The target is an aspartyl-phosphate phosphatase Spo0E family protein.

Target sequence: MIEKLLEHAEEFENRTLSHMSTSDRVAASREVKKLILDINEVYKESKDPNLMDTMKRLTEKKKKIEKRIKGTPLV

Starting nanobody binder, numbered sequentially along the chain: QLQLVESGGGLVQAGGSLRLSCTASGSTYSMGWFRQGPGKEREFVASINWRGDTIYYVDSVKGRFTISRDNAKNTLYLQMNSLKSEDTAVYYCAAALNRYKPLSSHWGKGTRVTVSS

Modelled complex:
């Protein structure tokens, strides 16, 4: 169960983000949001530092994806 | 195959101290301690990342227990001070092989700690 989530996280982190359409980026942002939330449900019980670190890395990648949707960095 | 071997358990009076050790047969990423008291579910006690700079404790042991690791020896420690009867449990070492494996992926056989009042 958590192992499947972490396999998904590994695939997502290794995924190439260049040359994605806007609709691809919206879909990827939604996908990783669900992944982060699902990992967090396990983290609440386990307090596993790998899960927290993984969520932080996925969150940074989600922000990178979302910047390219608008093309405007946050100030 | 990763193997985890705990040691250091035993019988101790309340207020006393014990130091648990766990030796891994190879390199590990995150490591931690869990415990299972009589008639209870296994519960998280403490965890430590590879670098040793991210450490968590369950509230009931904060200030009394100290987790540490020696990566040169592949060994995890739990210094348990000011022991209470509710600390009586089988203590399990847990480890992850890499950053994409959960702490629950590998377990030792456990070491029994009994705190007499």
């Amino acid at each position: 169960m958590i192992e499947k989530l972490l396999e998904h996280a590994e695939e997502f982190e290794n995924r190439t983000l260049s040359h994605m359409s806007t609709s691809d980026r919206v879909a990827a942002s939604r996908e990783v949001k669900k992944l982060i939330l699902d990992i967090n449900e396990v983290y609440k019980e386990s307090k596993d530092p790998n899960l927290m670190d993984t969520m932080k890395r996925l969150t940074e990648k989600k922000k990178k994806i979302e910047k390219r949707i608008k093309g405007t960095p946050l100030v | 195959q990763l193997q985890l071997v705990e040691s250091g358990g035993g019988l101790v009076q309340a207020g006393g101290s014990l130091r648990l050790s766990c030796t891994a047969s190879g390199s590990t990423y995150s490591m931690g301690w869990f415990r299972q008291g009589p008639g209870k579910e296994r519960e998280f006690v403490a965890s430590i990342n590879w670098r040793g700079d991210t450490i968590y404790y369950v509230d009931s042991v904060k200030g009394r227990f100290t987790i540490s690791r020696d990566n040169a020896k592949n060994t995890l420690y739990l210094q348990m001070n000011s022991l209470k009867s509710e600390d009586t449990a089988v203590y399990y070492c847990a480890a992850a092989l890499n950053r994409y494996k959960p702490l629950s992926s590998h377990w030792g056989k456990g070491t029994r700690v009994t705190v007499s009042s």

All structures and effects described here are computed predictions, and none has been confirmed by experiment.

The binder mutation p.Ser30Thr leaves predicted affinity essentially unchanged, so the starting design remains the parent sequence. Serine and threonine both hydrogen-bond to target Asn50, and the added methyl group appears tolerated without contributing anything.

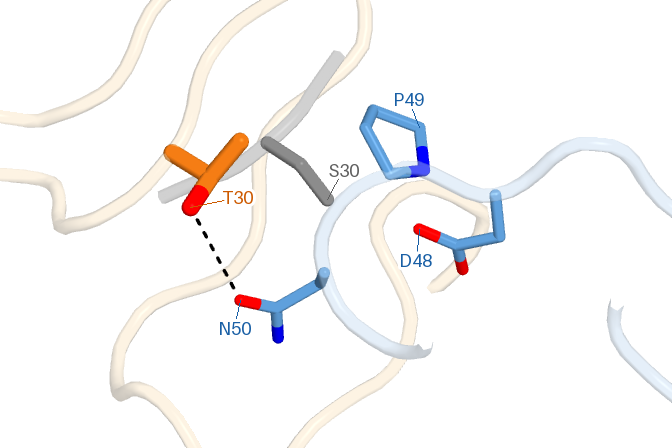
Binder p.Ser30Thr beside target Asp48, Pro49 and Asn50, with the old side chain gray, the new one orange and target residues blue. These views use one predicted model apiece and draw its polar contacts as dashes; the text counts only contacts that most of the models share.

With p.Asn49Arg, the modelled interface improves, and this mutant becomes the parent sequence. Binder Asn49 has no steady contact, whereas the longer, positive arginine just reaches target Asp53. Binder Arg99 and Ser104 gain backbone hydrogen bonds to target Arg57 and Asp48, respectively, and packing on target Pro49 shifts from binder Ser47 to Leu103. Charge attraction and this wider adjustment may both help.

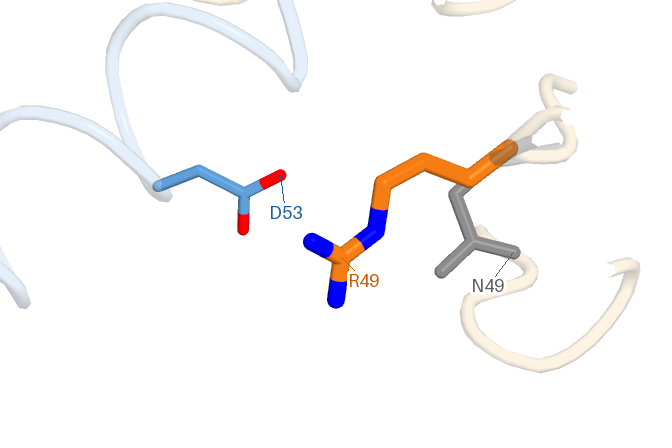
Binder p.Asn49Arg near target Asp53, with the old binder laid onto the new pose.

The pair p.Ser47Asp/p.Asn98Ser is predicted to diminish binding sharply and is dropped. Binder Asp47 packs on target Pro49, which serine only grazes, while binder Tyr56 loses its packing there. Binder residue 98 brushes target Asn50 either way. A carboxylate against a nonpolar proline ring could be costly, though neither mutation is tested alone.

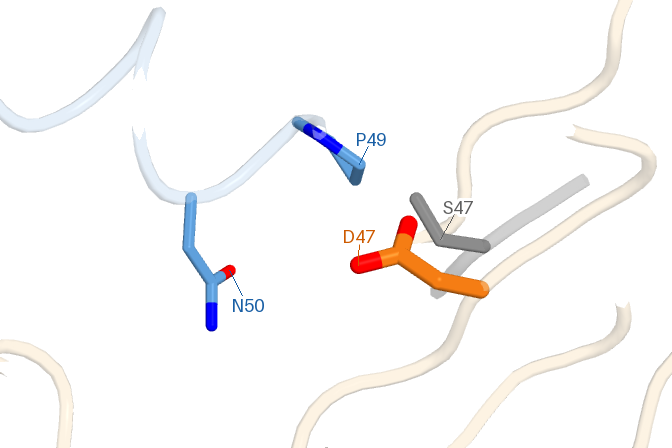
Binder p.Ser47Asp with target Pro49 and Asn50.

For p.Ser30Gln, the predicted effect is strongly negative, and serine stays. The mutant cannot be placed confidently on the target. Glutamine may be too long to reproduce the hydrogen bond that serine and threonine make with target Asn50.

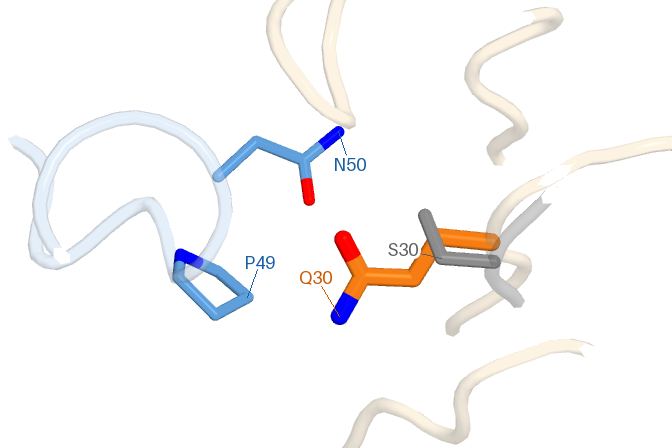
Binder p.Ser30Gln with target Pro49 and Asn50.

Introducing p.Tyr56Phe/p.Arg99Leu decreases predicted affinity, so neither mutation is kept. Binder Phe56 still packs on target Pro49 but loses tyrosine's packing and hydrogen bond with target Asp53. Binder Leu99 retains the backbone hydrogen bond and packing with target Arg57 and removes a close pairing of like charges, but gives up a salt bridge to target Glu13. Either polar loss could outweigh that relief.

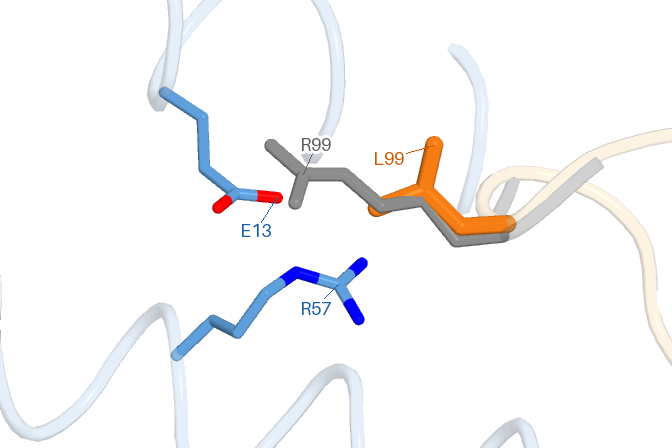
Binder p.Arg99Leu with target Glu13 and Arg57.

The mutant p.Asn98Ser/p.Tyr100Thr is predicted to destabilize the complex severely and is set aside. It has no reliable pose. In the parent sequence, binder Asn98 only skims target Asn50, while binder Tyr100 packs on target Glu10 and Glu13 and hydrogen-bonds to the latter, making the tyrosine the likelier loss.

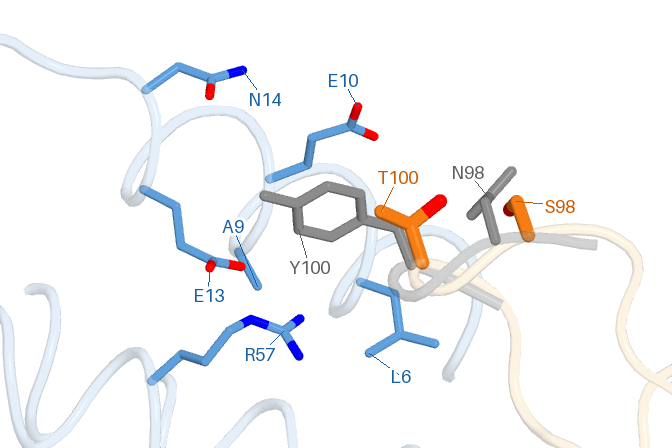
Binder p.Asn98Ser/p.Tyr100Thr with target residues including Glu10, Glu13 and Arg57.

With p.Thr54Ser/p.Asn98Tyr, the modelled interface deteriorates, and the parent sequence stands. Binder residue 54 loses a faint contact with target Asp53. Binder Tyr98 gains a hydrogen bond to target Glu10, but its neighbour Arg99 loses the backbone bond to target Arg57, suggesting that the bulky ring may shift the loop.

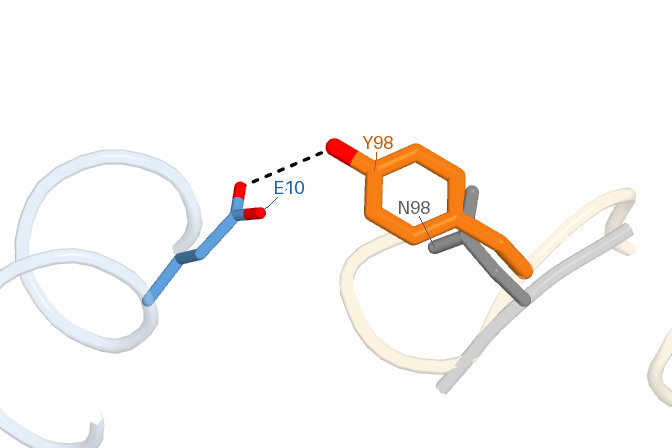
Binder p.Asn98Tyr with target Glu10.

The mutation p.Ser30Leu has a negative predicted effect and is not retained. Leucine packs on target Pro49 and Asn50, but its side chain cannot replace serine's hydrogen bond to Asn50. Binder Tyr29, Ser47 and Asn98 gain contacts, while binder Phe44 loses packing on target Pro49 and the hydrogen bonds to target Asp53 and Arg57 disappear. The new contacts seem a poor trade.

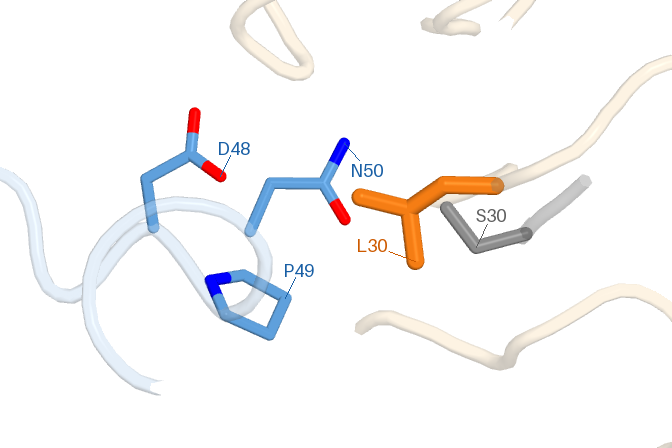
Binder p.Ser30Leu with target Asp48, Pro49 and Asn50.

On its own, p.Tyr100Thr greatly decreases predicted affinity and is rejected. No dependable pose emerges. Threonine keeps a hydroxyl but presumably lacks the reach to bond with target Glu13 and the broad ring to lie against Glu10 and Glu13 on their helix. This loss could suffice to explain the earlier p.Asn98Ser/p.Tyr100Thr result.

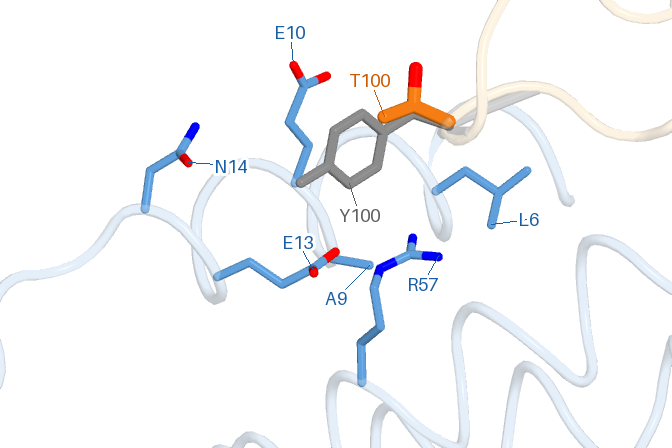
Binder p.Tyr100Thr with target Leu6, Ala9, Glu10, Glu13, Asn14 and Arg57.

Together, p.Gly52Asp/p.Leu97Thr are predicted to boost binding, and both join Arg49 in the parent sequence. Neither binder position touches the target steadily before or after, so the contacts do not explain the gain.

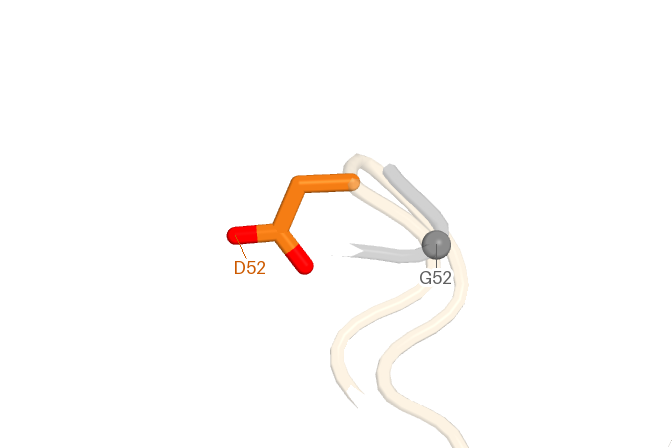
Binder p.Gly52Asp, with no target residue near enough to draw.

For p.Arg99Tyr, predicted affinity decreases, and arginine stays. Tyrosine preserves the backbone hydrogen bond and packing with target Arg57 without the charge repulsion. However, binder Tyr100 loses both its packing and its hydrogen bond with target Glu13, so the cost plausibly comes from disturbing this neighbour.

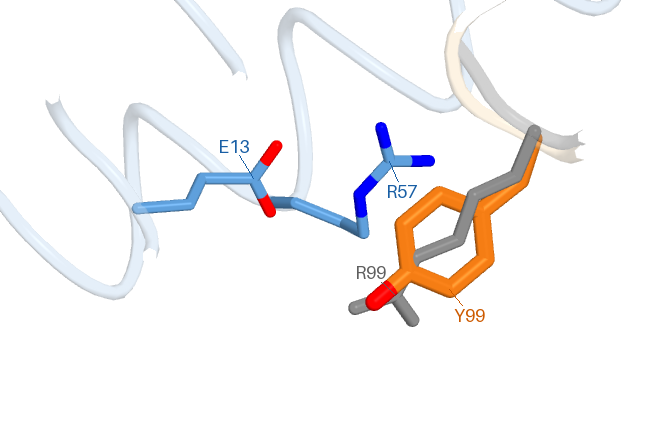
Binder p.Arg99Tyr with target Glu13 and Arg57.

The combination p.Ser30Asn/p.Asp53Gly is predicted to stabilize the complex and becomes the parent sequence. Binder Asn30, shorter than glutamine, maintains the hydrogen bond to target Asn50. Binder position 53 has no steady contact in either form. Glycine there removes a negative charge and may let the loop relax, but the contacts reveal neither the cause nor which mutation matters.

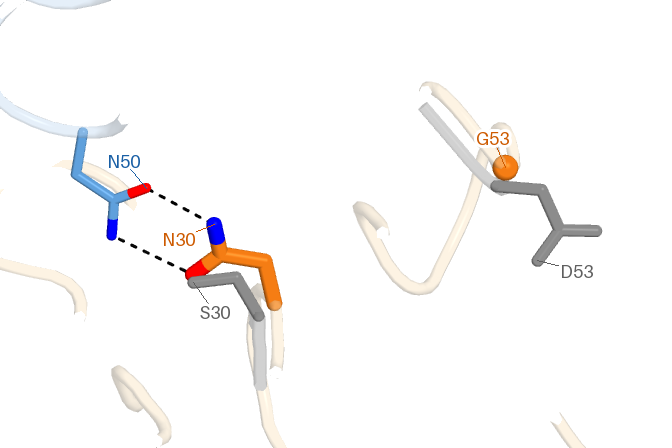
Binder p.Ser30Asn/p.Asp53Gly with target Asn50.

With p.Arg49Asn/p.Tyr100Thr, the predicted effect is strongly negative, and the mutant is discarded. Its placement on the target is uncertain. In the parent sequence, binder Arg49 now forms a salt bridge with target Asp53, so this pair removes that charge along with the ring that rests on target Glu10 and Glu13.

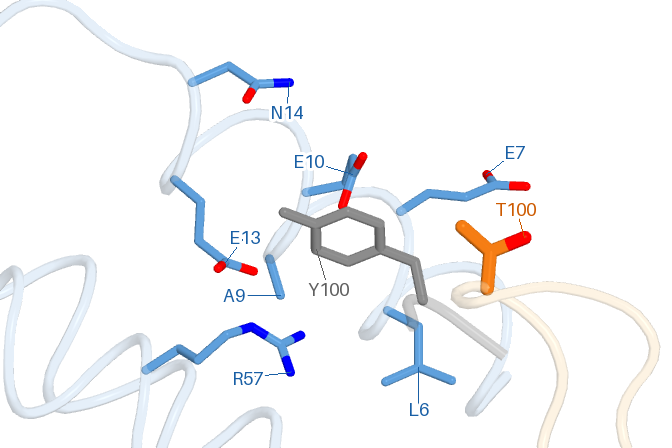
Binder p.Tyr100Thr among target residues including Leu6, Glu10 and Glu13.

The pair p.Arg49Asn/p.Ser104Trp is predicted to diminish binding greatly and is not carried forward. Again, no trustworthy pose results. Besides losing the salt bridge to target Asp53, the binder loses Ser104, which bonds to target Asp48 through both backbone and side chain. Tryptophan may crowd that site, but its share of the cost is unknown.

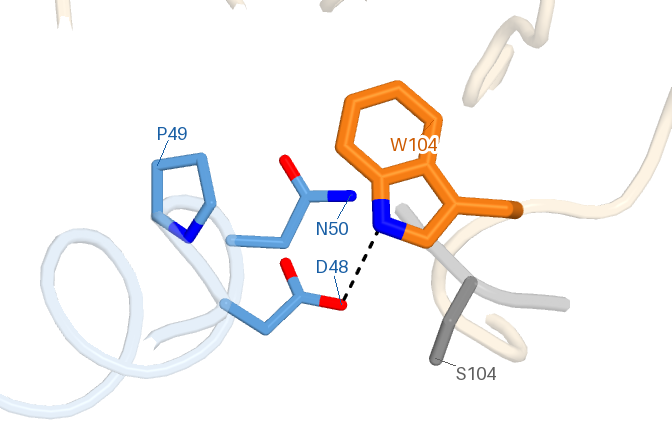
Binder p.Ser104Trp with target Asp48, Pro49 and Asn50.

Under p.Ala96Gln/p.Ser104Pro, predicted affinity decreases steeply, leaving the parent sequence in place. The mutant's pose is too uncertain to read contacts from. Proline lacks both the hydroxyl and the backbone NH that serine can offer target Asp48, and glutamine adds bulk where binder Ala96 lightly touches target Asn50. Either could be responsible.

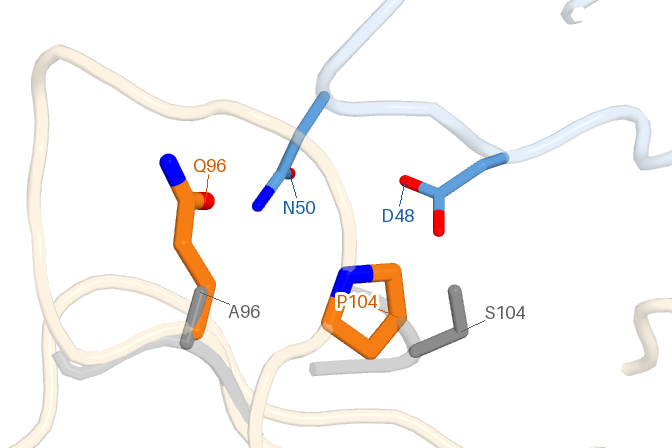
Binder p.Ala96Gln/p.Ser104Pro laid onto the earlier design's pose, with target Asp48 and Asn50.

In the p.Arg49Asn/p.Ser104Thr mutant, the modelled interface deteriorates markedly, and neither change is adopted. Binder Asn49 merely grazes target Pro49 and Asp53, and binder Thr104 loses serine's hydrogen bonds to target Asp48 despite keeping a hydroxyl. Binder Tyr56 also loses its bond to target Asp53, and binder Phe44 its packing on target Pro49. Gains at binder Tyr29, Ser47 and Asn98 restore contacts of the starting design, suggesting a slide back toward that arrangement.

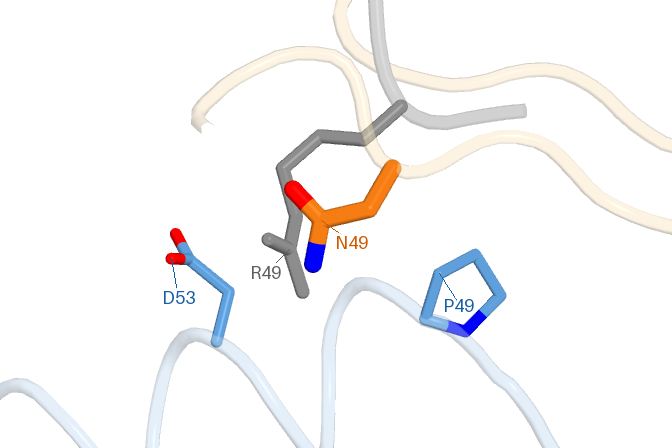
Binder p.Arg49Asn near target Pro49 and Asp53, with the old binder laid onto the new pose.

The mutations p.Ala96Leu/p.Lys101Arg are predicted to destabilize the complex greatly and are dropped. Binder Leu96 packs on target Asn50, which alanine only brushes; binder residue 101 keeps its backbone hydrogen bond to Asn50, and binder Arg99 adds another. These contacts do not account for the decline.

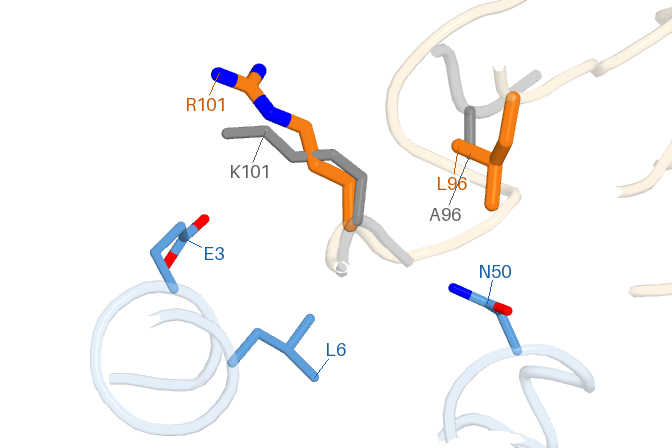
Binder p.Ala96Leu/p.Lys101Arg with target Glu3, Leu6 and Asn50.

For p.Tyr56Phe/p.Leu103Met, the predicted effect is negative, and the parent sequence is kept. Binder Phe56 packs on target Pro49 but lacks the hydroxyl that bonds to target Asp53. Binder Met103 retains leucine's contacts and adds packing on target Asp48, while binder Ser104 loses its hydrogen bonds to that residue. Extra packing again appears not to repay lost polar contacts.

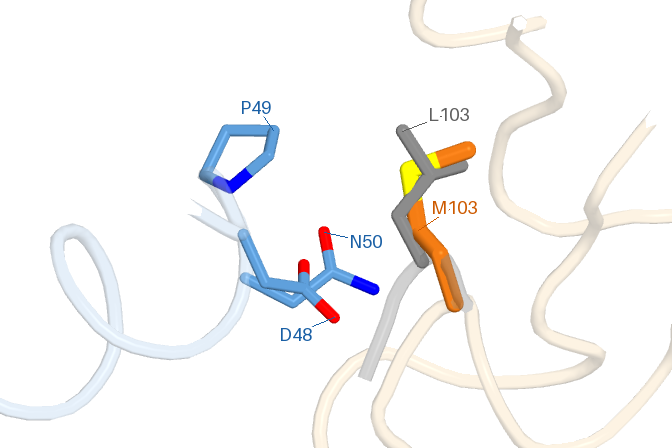
Binder p.Leu103Met with target Asp48, Pro49 and Asn50.

The best design overall is p.Ser30Asn/p.Asn49Arg/p.Gly52Asp/p.Asp53Gly/p.Leu97Thr. Its predicted binding is far better than that of the starting design, and its interface is modelled with moderate confidence.

Final sequence: QLQLVESGGGLVQAGGSLRLSCTASGSTYNMGWFRQGPGKEREFVASIRWRDGTIYYVDSVKGRFTISRDNAKNTLYLQMNSLKSEDTAVYYCAAATNRYKPLSSHWGKGTRVTVSS

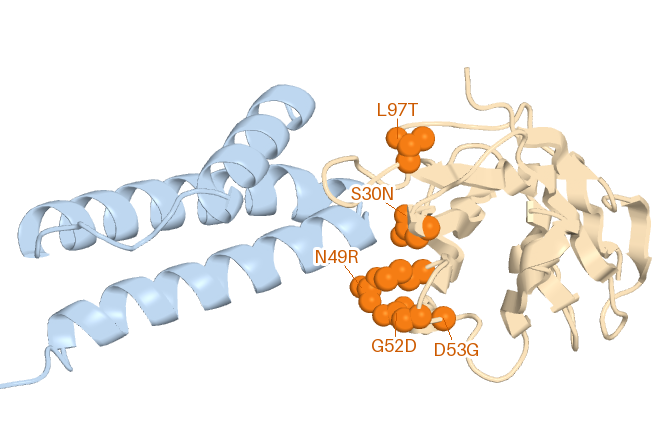
The whole final complex, with the target pale blue, the binder pale orange and side chains that differ from the start as orange spheres.

The predictions favor a binder that grips the target from Lys47 to Arg57 while also reaching the helix bearing Leu6, Glu10 and Glu13. Target Asp53 is best met by a long, positive Arg49 and the hydroxyl of Tyr56 on the binder. Binder Phe44, Tyr56 and Leu103 supply nonpolar packing around target Pro49. Target Asn50 suits a short polar side chain at binder position 30, whether asparagine, serine or threonine, and target Asp48 suits the binder's small Ser104. On the helix, binder Pro102 covers target Leu6, and binder Tyr100 provides a ring and hydroxyl for the glutamates. Arginine remains preferred at binder position 99 despite the nearby target Arg57.

Single mutations argue against glutamine or leucine at binder position 30, tyrosine at 99 and threonine at 100. Paired mutations suggest, less conclusively, avoiding an acid at binder position 47, bulk at 96, and replacement of Tyr56 or Ser104. Above all, the predictions favor preserving the polar contacts to target Glu13, Asp48, Asn50 and Asp53 over trading them for more packing.